Q: The target is a nuclease-related domain-containing protein from an unclassified Peribacillus, possibly a single domain of it.

Target sequence: MIIKECEIPLKVHMIEALMRRLPPDHARQPILNLDIKKIKAGYSGEYRVLSTLNALPEKEYLLFHDLRLIGLPFPFQMDILILTSYFLLIIEVKNMAGEIYFDNTFNQLIRTNTDGKTEAFDDPILQVNRQRQQLLEWLKSKKSSTFQ

Starting binder: MELYLYAIPLNGNDNGNGKPDRPIYLSDDDDDDDDDDRRYRRRSSSSSSSSSRFRRLLRRLPRFIRRLRRSASN

The predicted pose of the binder on its target:
């Protein structure tokens, strides 16, 4: 059962509104369009994963998308969280295209697109480990009160 | 597309087997059919549709999670 549904990120709506106010031939239109495509691609990957998980028995598996918890020391967010009677399962979705390699010097993933552009991302394994630690701390501080 | 999964037991059952408390990695470029041990044979892999591999990964995911739950319920 999906408890927290997929919603399009607010950034998409904000960028779309900006693009409507700018002239169609404005120099920033291509950049903004690319940003929207990247954000939507990430969201699309998460949505497809969540939709597939909806095949799980509804009463045994509670599904949360983009769950953000206000914990200590800082808020944290998880792409997908599954709650069962026996475990919690954190799923981080990386919908990346292009060539990917790991930079051991800075513990980062480097993605090179087909157009030669490169981007750096945090190591997903470190990200998921950090989310686990933060979720455990949040549970300890709340003692069963917050799944409502 | 890549998935990183981390299970956190709720029943306080710690097997105590020194066993990995590690994230589980699933990738759509990992073609896991019955002949997968022989994937070097001649599969220098035409860039097959990434959409098709992604769908296969998504089909495996509910089965994997059900197995994980079955394991945790022991």
């Amino acid at each position: 059962m999906i408890i927290k549904e997929c919603e399009i990120p607010l950034k998409v709506h904000m960028i779309e509104a900006l693009m409507r106010r700018l002239p169609p031939d404005h120099a920033r239109q291509p950049i903004l369009n690319l940003d929207i495509k990247k954000i939507k691609a990430g969201y699309s990957g998460e949505y497809r994963v969540l939709s597939t998980l909806n095949a799980l028995p509804e009463k045994e598996y509670l599904l949360f998308h983009d769950l953000r918890l206000i914990g200590l020391p800082f808020p944290f967010q998880m792409d997908i969280l599954i709650l069962t009677s026996y475990f919690l399962l954190i799923i981080e979705v990386k919908n990346m295209a292009g060539e990917i390699y790991f930079d051991n010097t800075f513990n980062q993933l480097i993605r090179t697109n087909t157009d030669g552009k490169t981007e750096a991302f945090d190591d997903p394994i470190l990200q998921v480990n950090r989310q686990r630690q933060q979720l455990l701390e949040w549970l300890k501080s709340k003692k069963s009160s917050t799944f409502q | 597309m890549e998935l990183y999964l981390y299970a956190i037991p709720l029943n306080g059952n710690d097997n105590g087997n020194g066993k990995p408390d590690r994230p589980i990695y699933l990738s759509d470029d990992d073609d896991d059919d019955d002949d997968d041990d022989r994937r070097y044979r001649r599969r220098s892999s035409s860039s097959s549709s990434s959409s098709s591999r992604f769908r296969r990964l998504l089909r495996r995911l509910p089965r994997f999670i059900r197995r994980l739950r079955r394991s945790a319920s022991n």

A: All structures and binding effects here are computational predictions, not measurements.

Q: Is E2->D/Y6->F good or bad for binding?

A: Neither, by prediction. Both positions lie on the binder's first strand and keep their backbone hydrogen bonds to target K94 and I90. Phenylalanine still rests against target V128, N129 and R132 but lacks tyrosine's hydrogen bond to R132, so that bond seems dispensable. The starting binder remains the working design.

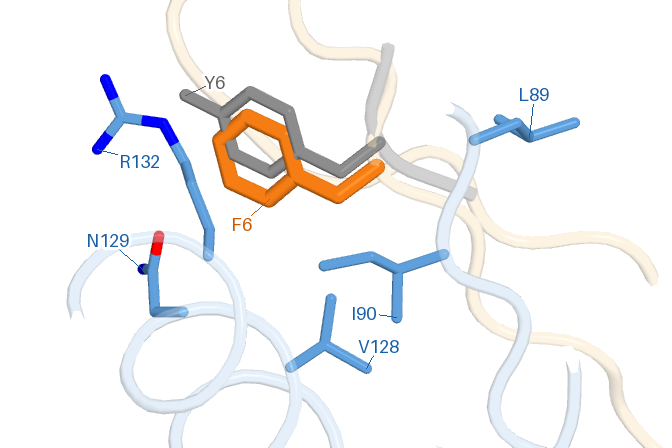
Y6->F near target V128, N129 and R132, with the old side chain gray, the new one orange and target residues blue. These views use one predicted model apiece and draw its polar contacts as dashes; the text goes by what most predictions agree on, which may be fewer bonds.

Q: Is binding gained or reduced with Y4->W/I8->V/L10->M/D21->S?

A: Reduced, in the prediction, and the mutant cannot be placed reliably. Binder Y4, I8 and L10 all made backbone bonds to the target and covered nearby side chains, while D21 had no steady contact. Tryptophan might crowd target K94, P124 and I125, or valine fall short of L136, but no one replacement can be blamed.

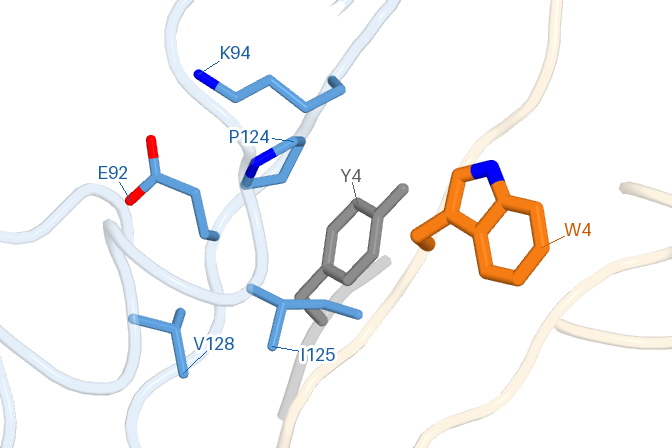
Y4->W, overlaid on the earlier pose, near target K94, P124 and I125.

Q: Is this binder improved by A7->I/R69->W?

A: It appears not; predicted binding hardly changes. On the strand, isoleucine reaches target F87, which alanine only grazed. On the helix, tryptophan gives up arginine's salt bridge to target E60 but lies against E60, Y61, T84, Y86 and F87. Added nonpolar contact may offset the lost charge pair.

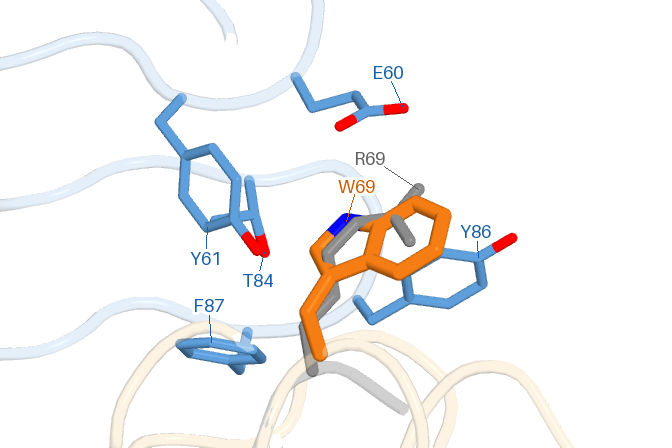
R69->W among target E60, Y61, T84, Y86 and F87.

Q: Is P9->F/R69->W good or bad?

A: Bad, by prediction, with no dependable binding position. Tryptophan 69 was tolerated in the previous mutant, so suspicion falls on position 9. Proline there only brushed target Y86 and F87, but its rigidity may shape the strand's end, or phenylalanine may be too bulky.

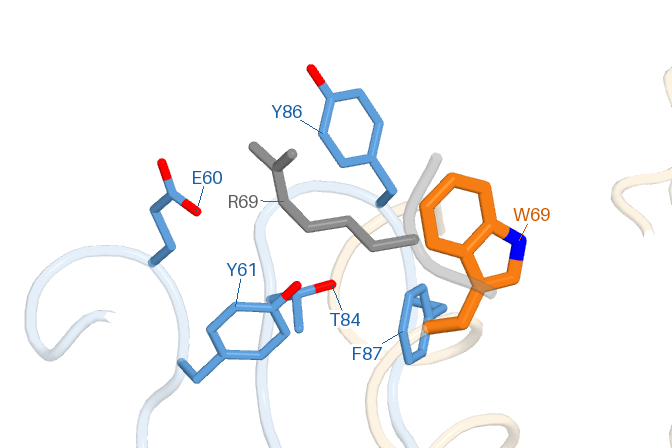
R69->W, overlaid on the earlier pose, near target E60, Y61, Y86 and F87.

Q: Is binding gained or reduced with Y4->N/L10->M/P23->L/L58->E?

A: Neither; predicted binding is about the same, though the binder shifts. Position 4's backbone bond moves from target E92 to K94, and position 10's from Y86 to L88, suggesting that the strand slides. Methionine meets target R132, L135 and L136. Leucine 23 keeps only I125 of proline's partners, and glutamate 58 largely abandons leucine's patch at target R48, V49 and T52. The new arrangement may compensate for these losses.

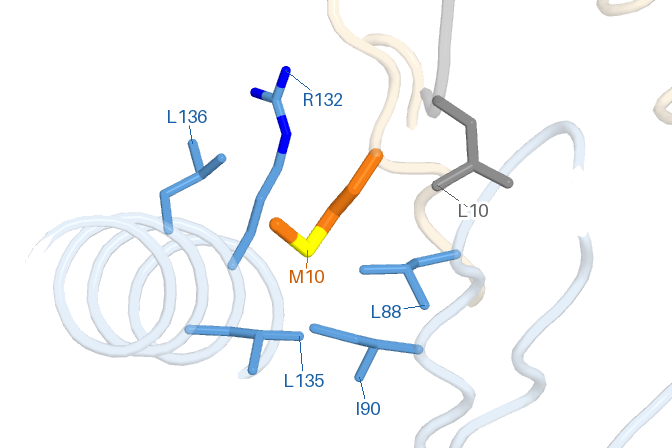
L10->M near target L88, R132, L135 and L136, with the old binder overlaid on the new pose.

Q: Is the binder improved by Y4->K?

A: It appears not; predicted binding worsens and the placement becomes uncertain. Tyrosine's ring lay against target K94, P124 and I125. Lysine removes that flat surface and would bring a positive charge near K94. Since neutral asparagine was tolerated in a shifted mutant, charge may be part of the trouble.

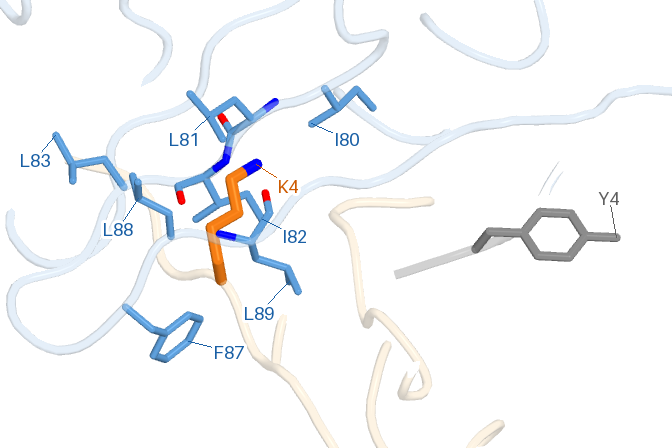
Y4->K, overlaid on the earlier pose, with target I82, L83, F87, L88 and L89 drawn.

Q: Is L3->M/L10->P/D21->E/F54->I good or bad?

A: Bad, as modelled, with no trustworthy pose. Binder L3 touched target V93, F54 touched R48, and L10 made a backbone bond to Y86. Proline lacks an amide hydrogen and restricts the backbone, so it could disrupt that pairing, though the other replacements may contribute.

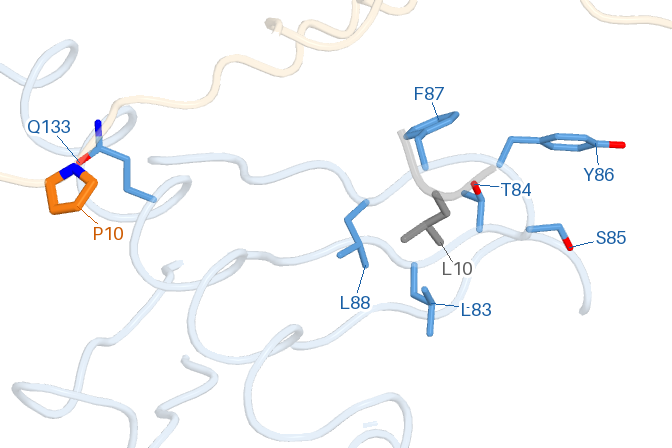
L10->P, overlaid on the earlier pose, near target Y86, F87 and L88.

Q: Is binding gained or reduced with M1->I/A7->E/N11->A/L58->A?

A: Reduced, by prediction, and again the position is unresolved. Binder M1 and L58 both covered target V49, while N11 only skimmed Y86. Shorter side chains could leave V49 exposed, and glutamate 7 would put a charge near nonpolar target F87 and L89. These possibilities cannot be separated.

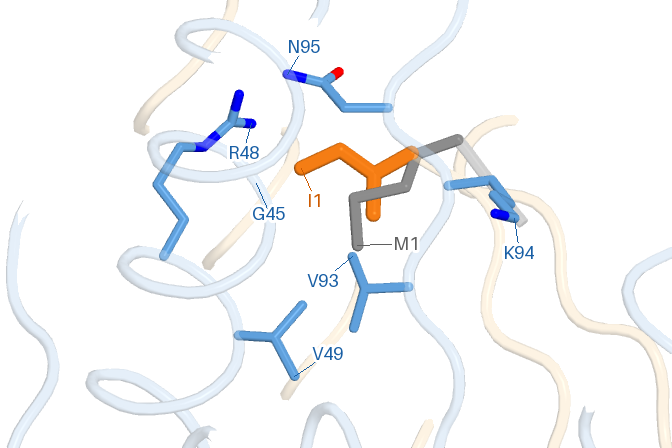
M1->I near target V49, V93 and N95.

Q: Does R69->K improve the binder?

A: It appears not; the prediction barely moves. Lysine preserves the salt bridge to target E60 and the contacts with Y61, Y86 and F87. Both residues offer a long stem and a positive tip, which probably makes them interchangeable. The working design is still the original.

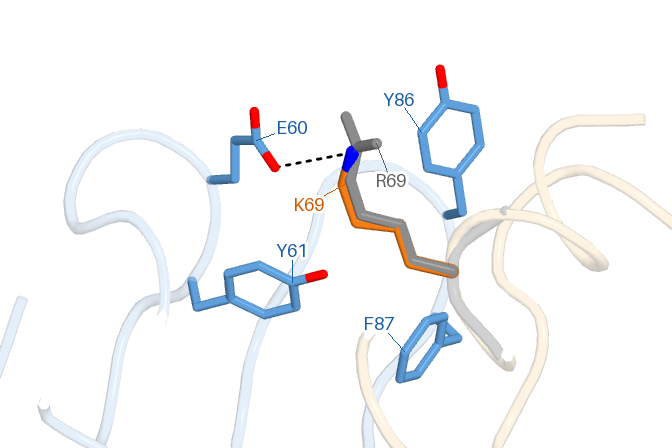
R69->K beside target E60, Y61, Y86 and F87.

Q: Is Y6->M/F54->Q good or bad?

A: Good, by a large predicted margin, and this becomes the working design. Methionine keeps the backbone bond to target I90 and the contacts with V128, N129 and R132, dropping only the hydrogen bond to R132. On the helix, glutamine hydrogen-bonds to target R48 and N95, where phenylalanine simply leaned on R48. Binder I8 also reaches target I90. A flexible side chain at 6 and a polar one at 54 may both help.

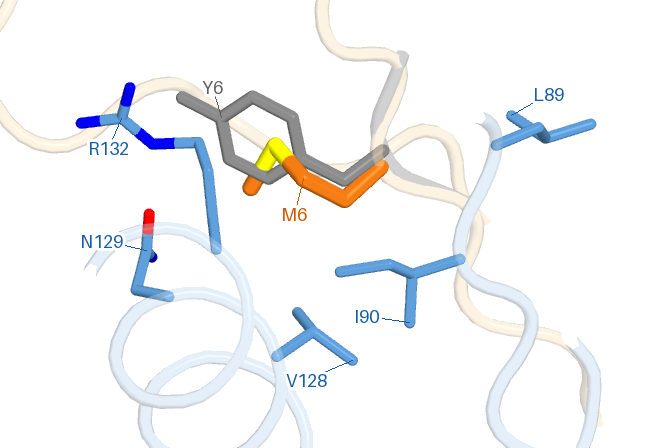
Y6->M near target I90, V128, N129 and R132.

Q: Is binding gained or reduced with L58->F/I65->Y/L68->A/S73->Q?

A: Reduced, according to the prediction. These helix replacements mostly keep their partners, but tyrosine 65 trades target Y61 and L89 for I82 and F87. Binder Q54 also loses its bond to target N95, and R69 its contact with Y61. The larger rings may seat the helix less well.

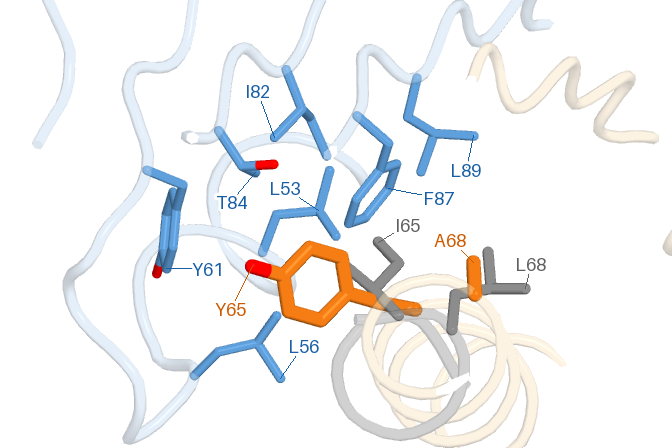
I65->Y/L68->A near target L56, Y61, I82, F87 and L89.

Q: Is the binder improved by E2->D/Y4->F/D21->N/R41->H?

A: It appears so; predicted binding rises, and all four replacements enter the working design. Phenylalanine keeps tyrosine's contacts and adds target F102, which binder Y25 now touches too. Aspartate keeps the backbone bond to target K94 but loses I100, asparagine loses a backbone bond to N129, and position 41 has no steady contact either way. Aromatic clustering around F102 is a plausible cause, though not an isolated one.

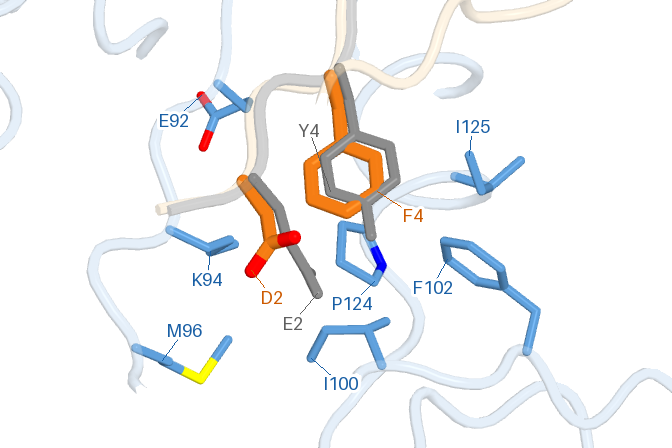
Y4->F/E2->D near target K94, I100, F102, P124 and I125.

Q: Is D29->Y/P62->F good or bad?

A: Bad, with a large predicted loss and a shifted pose. Loop position 29 has no steady target contact before or after. Helix residue P62 sat against target T52 and L56, whereas phenylalanine only grazes L89, and binder F4 loses target F102. The ring may be too big for proline's place, displacing the helix.

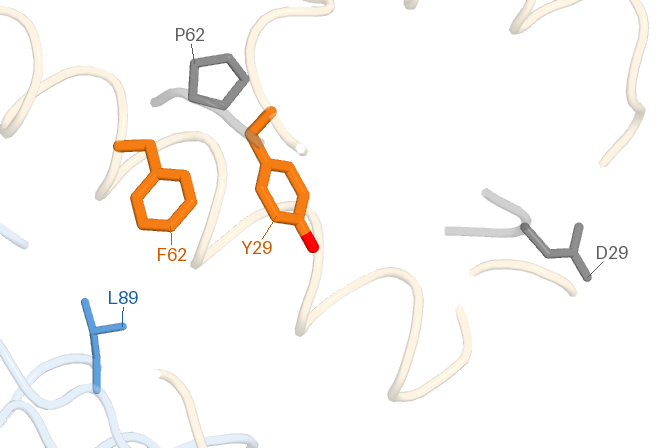
P62->F/D29->Y with target L89, the old binder overlaid on the new pose.

Q: Is binding gained or reduced with L5->A/D14->V/R69->M/A72->F?

A: Neither; it is predicted to stay level, so the working design stands. Alanine 5 keeps target L89 but loses I91, position 14 stays clear of the interface, and phenylalanine 72 meets F87 instead of Y86. Methionine 69 forfeits the E60 salt bridge yet still covers target Y61, Y86 and F87, again suggesting that the charge is optional.

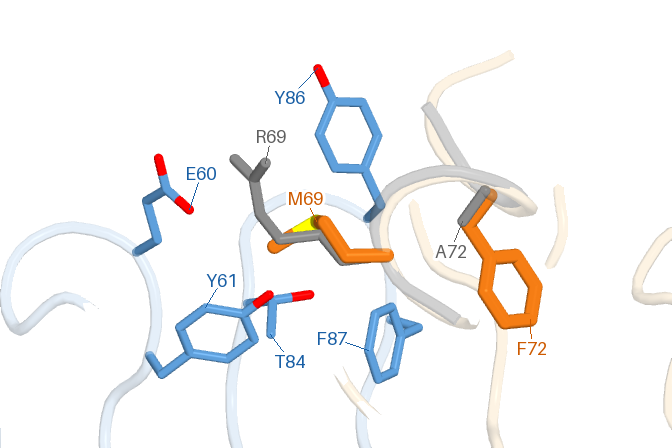
R69->M/A72->F near target E60, Y61, Y86 and F87.

Q: Does P20->F improve the binder?

A: It appears so; predicted binding strengthens, and the replacement joins the working design. Proline in this loop touched target R132, while phenylalanine reaches F87, and neighbouring binder N21 gains a hydrogen bond to R132. The aromatic contact and adjusted loop probably outweigh binder L68's lost contact with target L89.

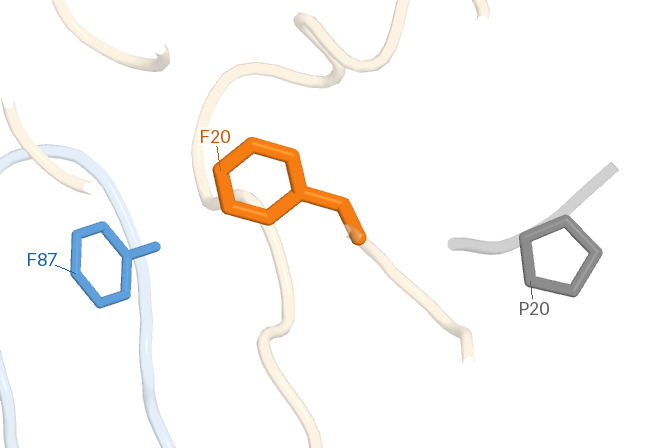
P20->F beside target F87, with the old binder overlaid on the new pose.

Q: Is Q54->F good or bad?

A: Bad, by prediction, so glutamine stays. Phenylalanine still touches target R48 but cannot make glutamine's hydrogen bond to it. This lone reversal supports a polar partner for R48, and suggests glutamine contributed to the earlier gain.

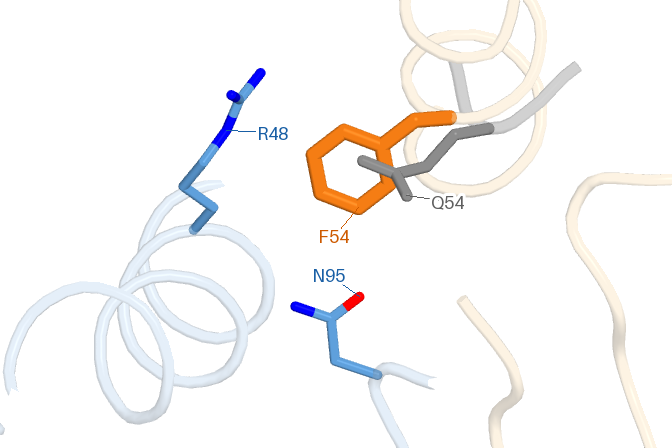
Q54->F near target R48 and N95.

Q: Which design comes out best?

A: The one carrying E2->D/Y4->F/Y6->M/P20->F/D21->N/R41->H/F54->Q, with a confidently modelled interface and far better predicted binding than the start.

Its sequence: MDLFLMAIPLNGNDNGNGKFNRPIYLSDDDDDDDDDDRRYHRRSSSSSSSSSRQRRLLRRLPRFIRRLRRSASN

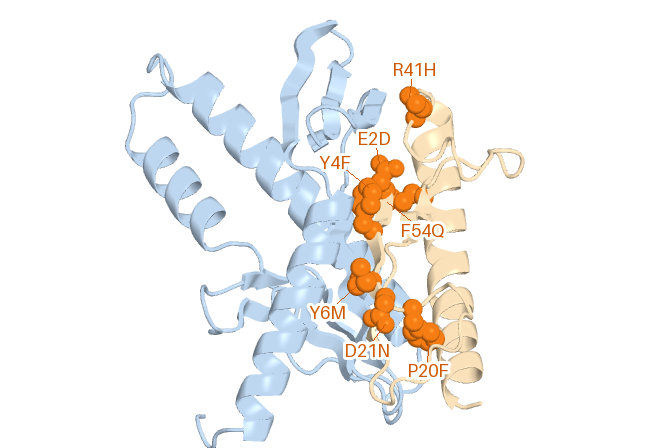
The final complex, with the target pale blue, the binder pale orange and side chains that differ from the start as orange spheres.

Q: What does this target want from a binder?

A: The predictions favor a strand whose positions 2, 4, 6, 8 and 10 make backbone bonds along target K94 to Y86. Its side chains are mostly nonpolar: phenylalanine at 4 by target F102, P124 and I125, methionine at 6 by V128 and R132, and isoleucine at 8 by L136. In the binder's loop, phenylalanine at 20 suits target F87.

On the helix, they favor a hydrogen-bonding glutamine at 54 for target R48, and compact nonpolar residues at 58, 62 and 65 along V49, T52, L56 and L89. Position 69 accepts varied large side chains over target Y61, Y86 and F87, with or without charge.

They disfavor lysine at 4 and phenylalanine at 54. Less certainly, because these came with other replacements, they warn against proline at 10 and bulky rings at 9, 62 and 65.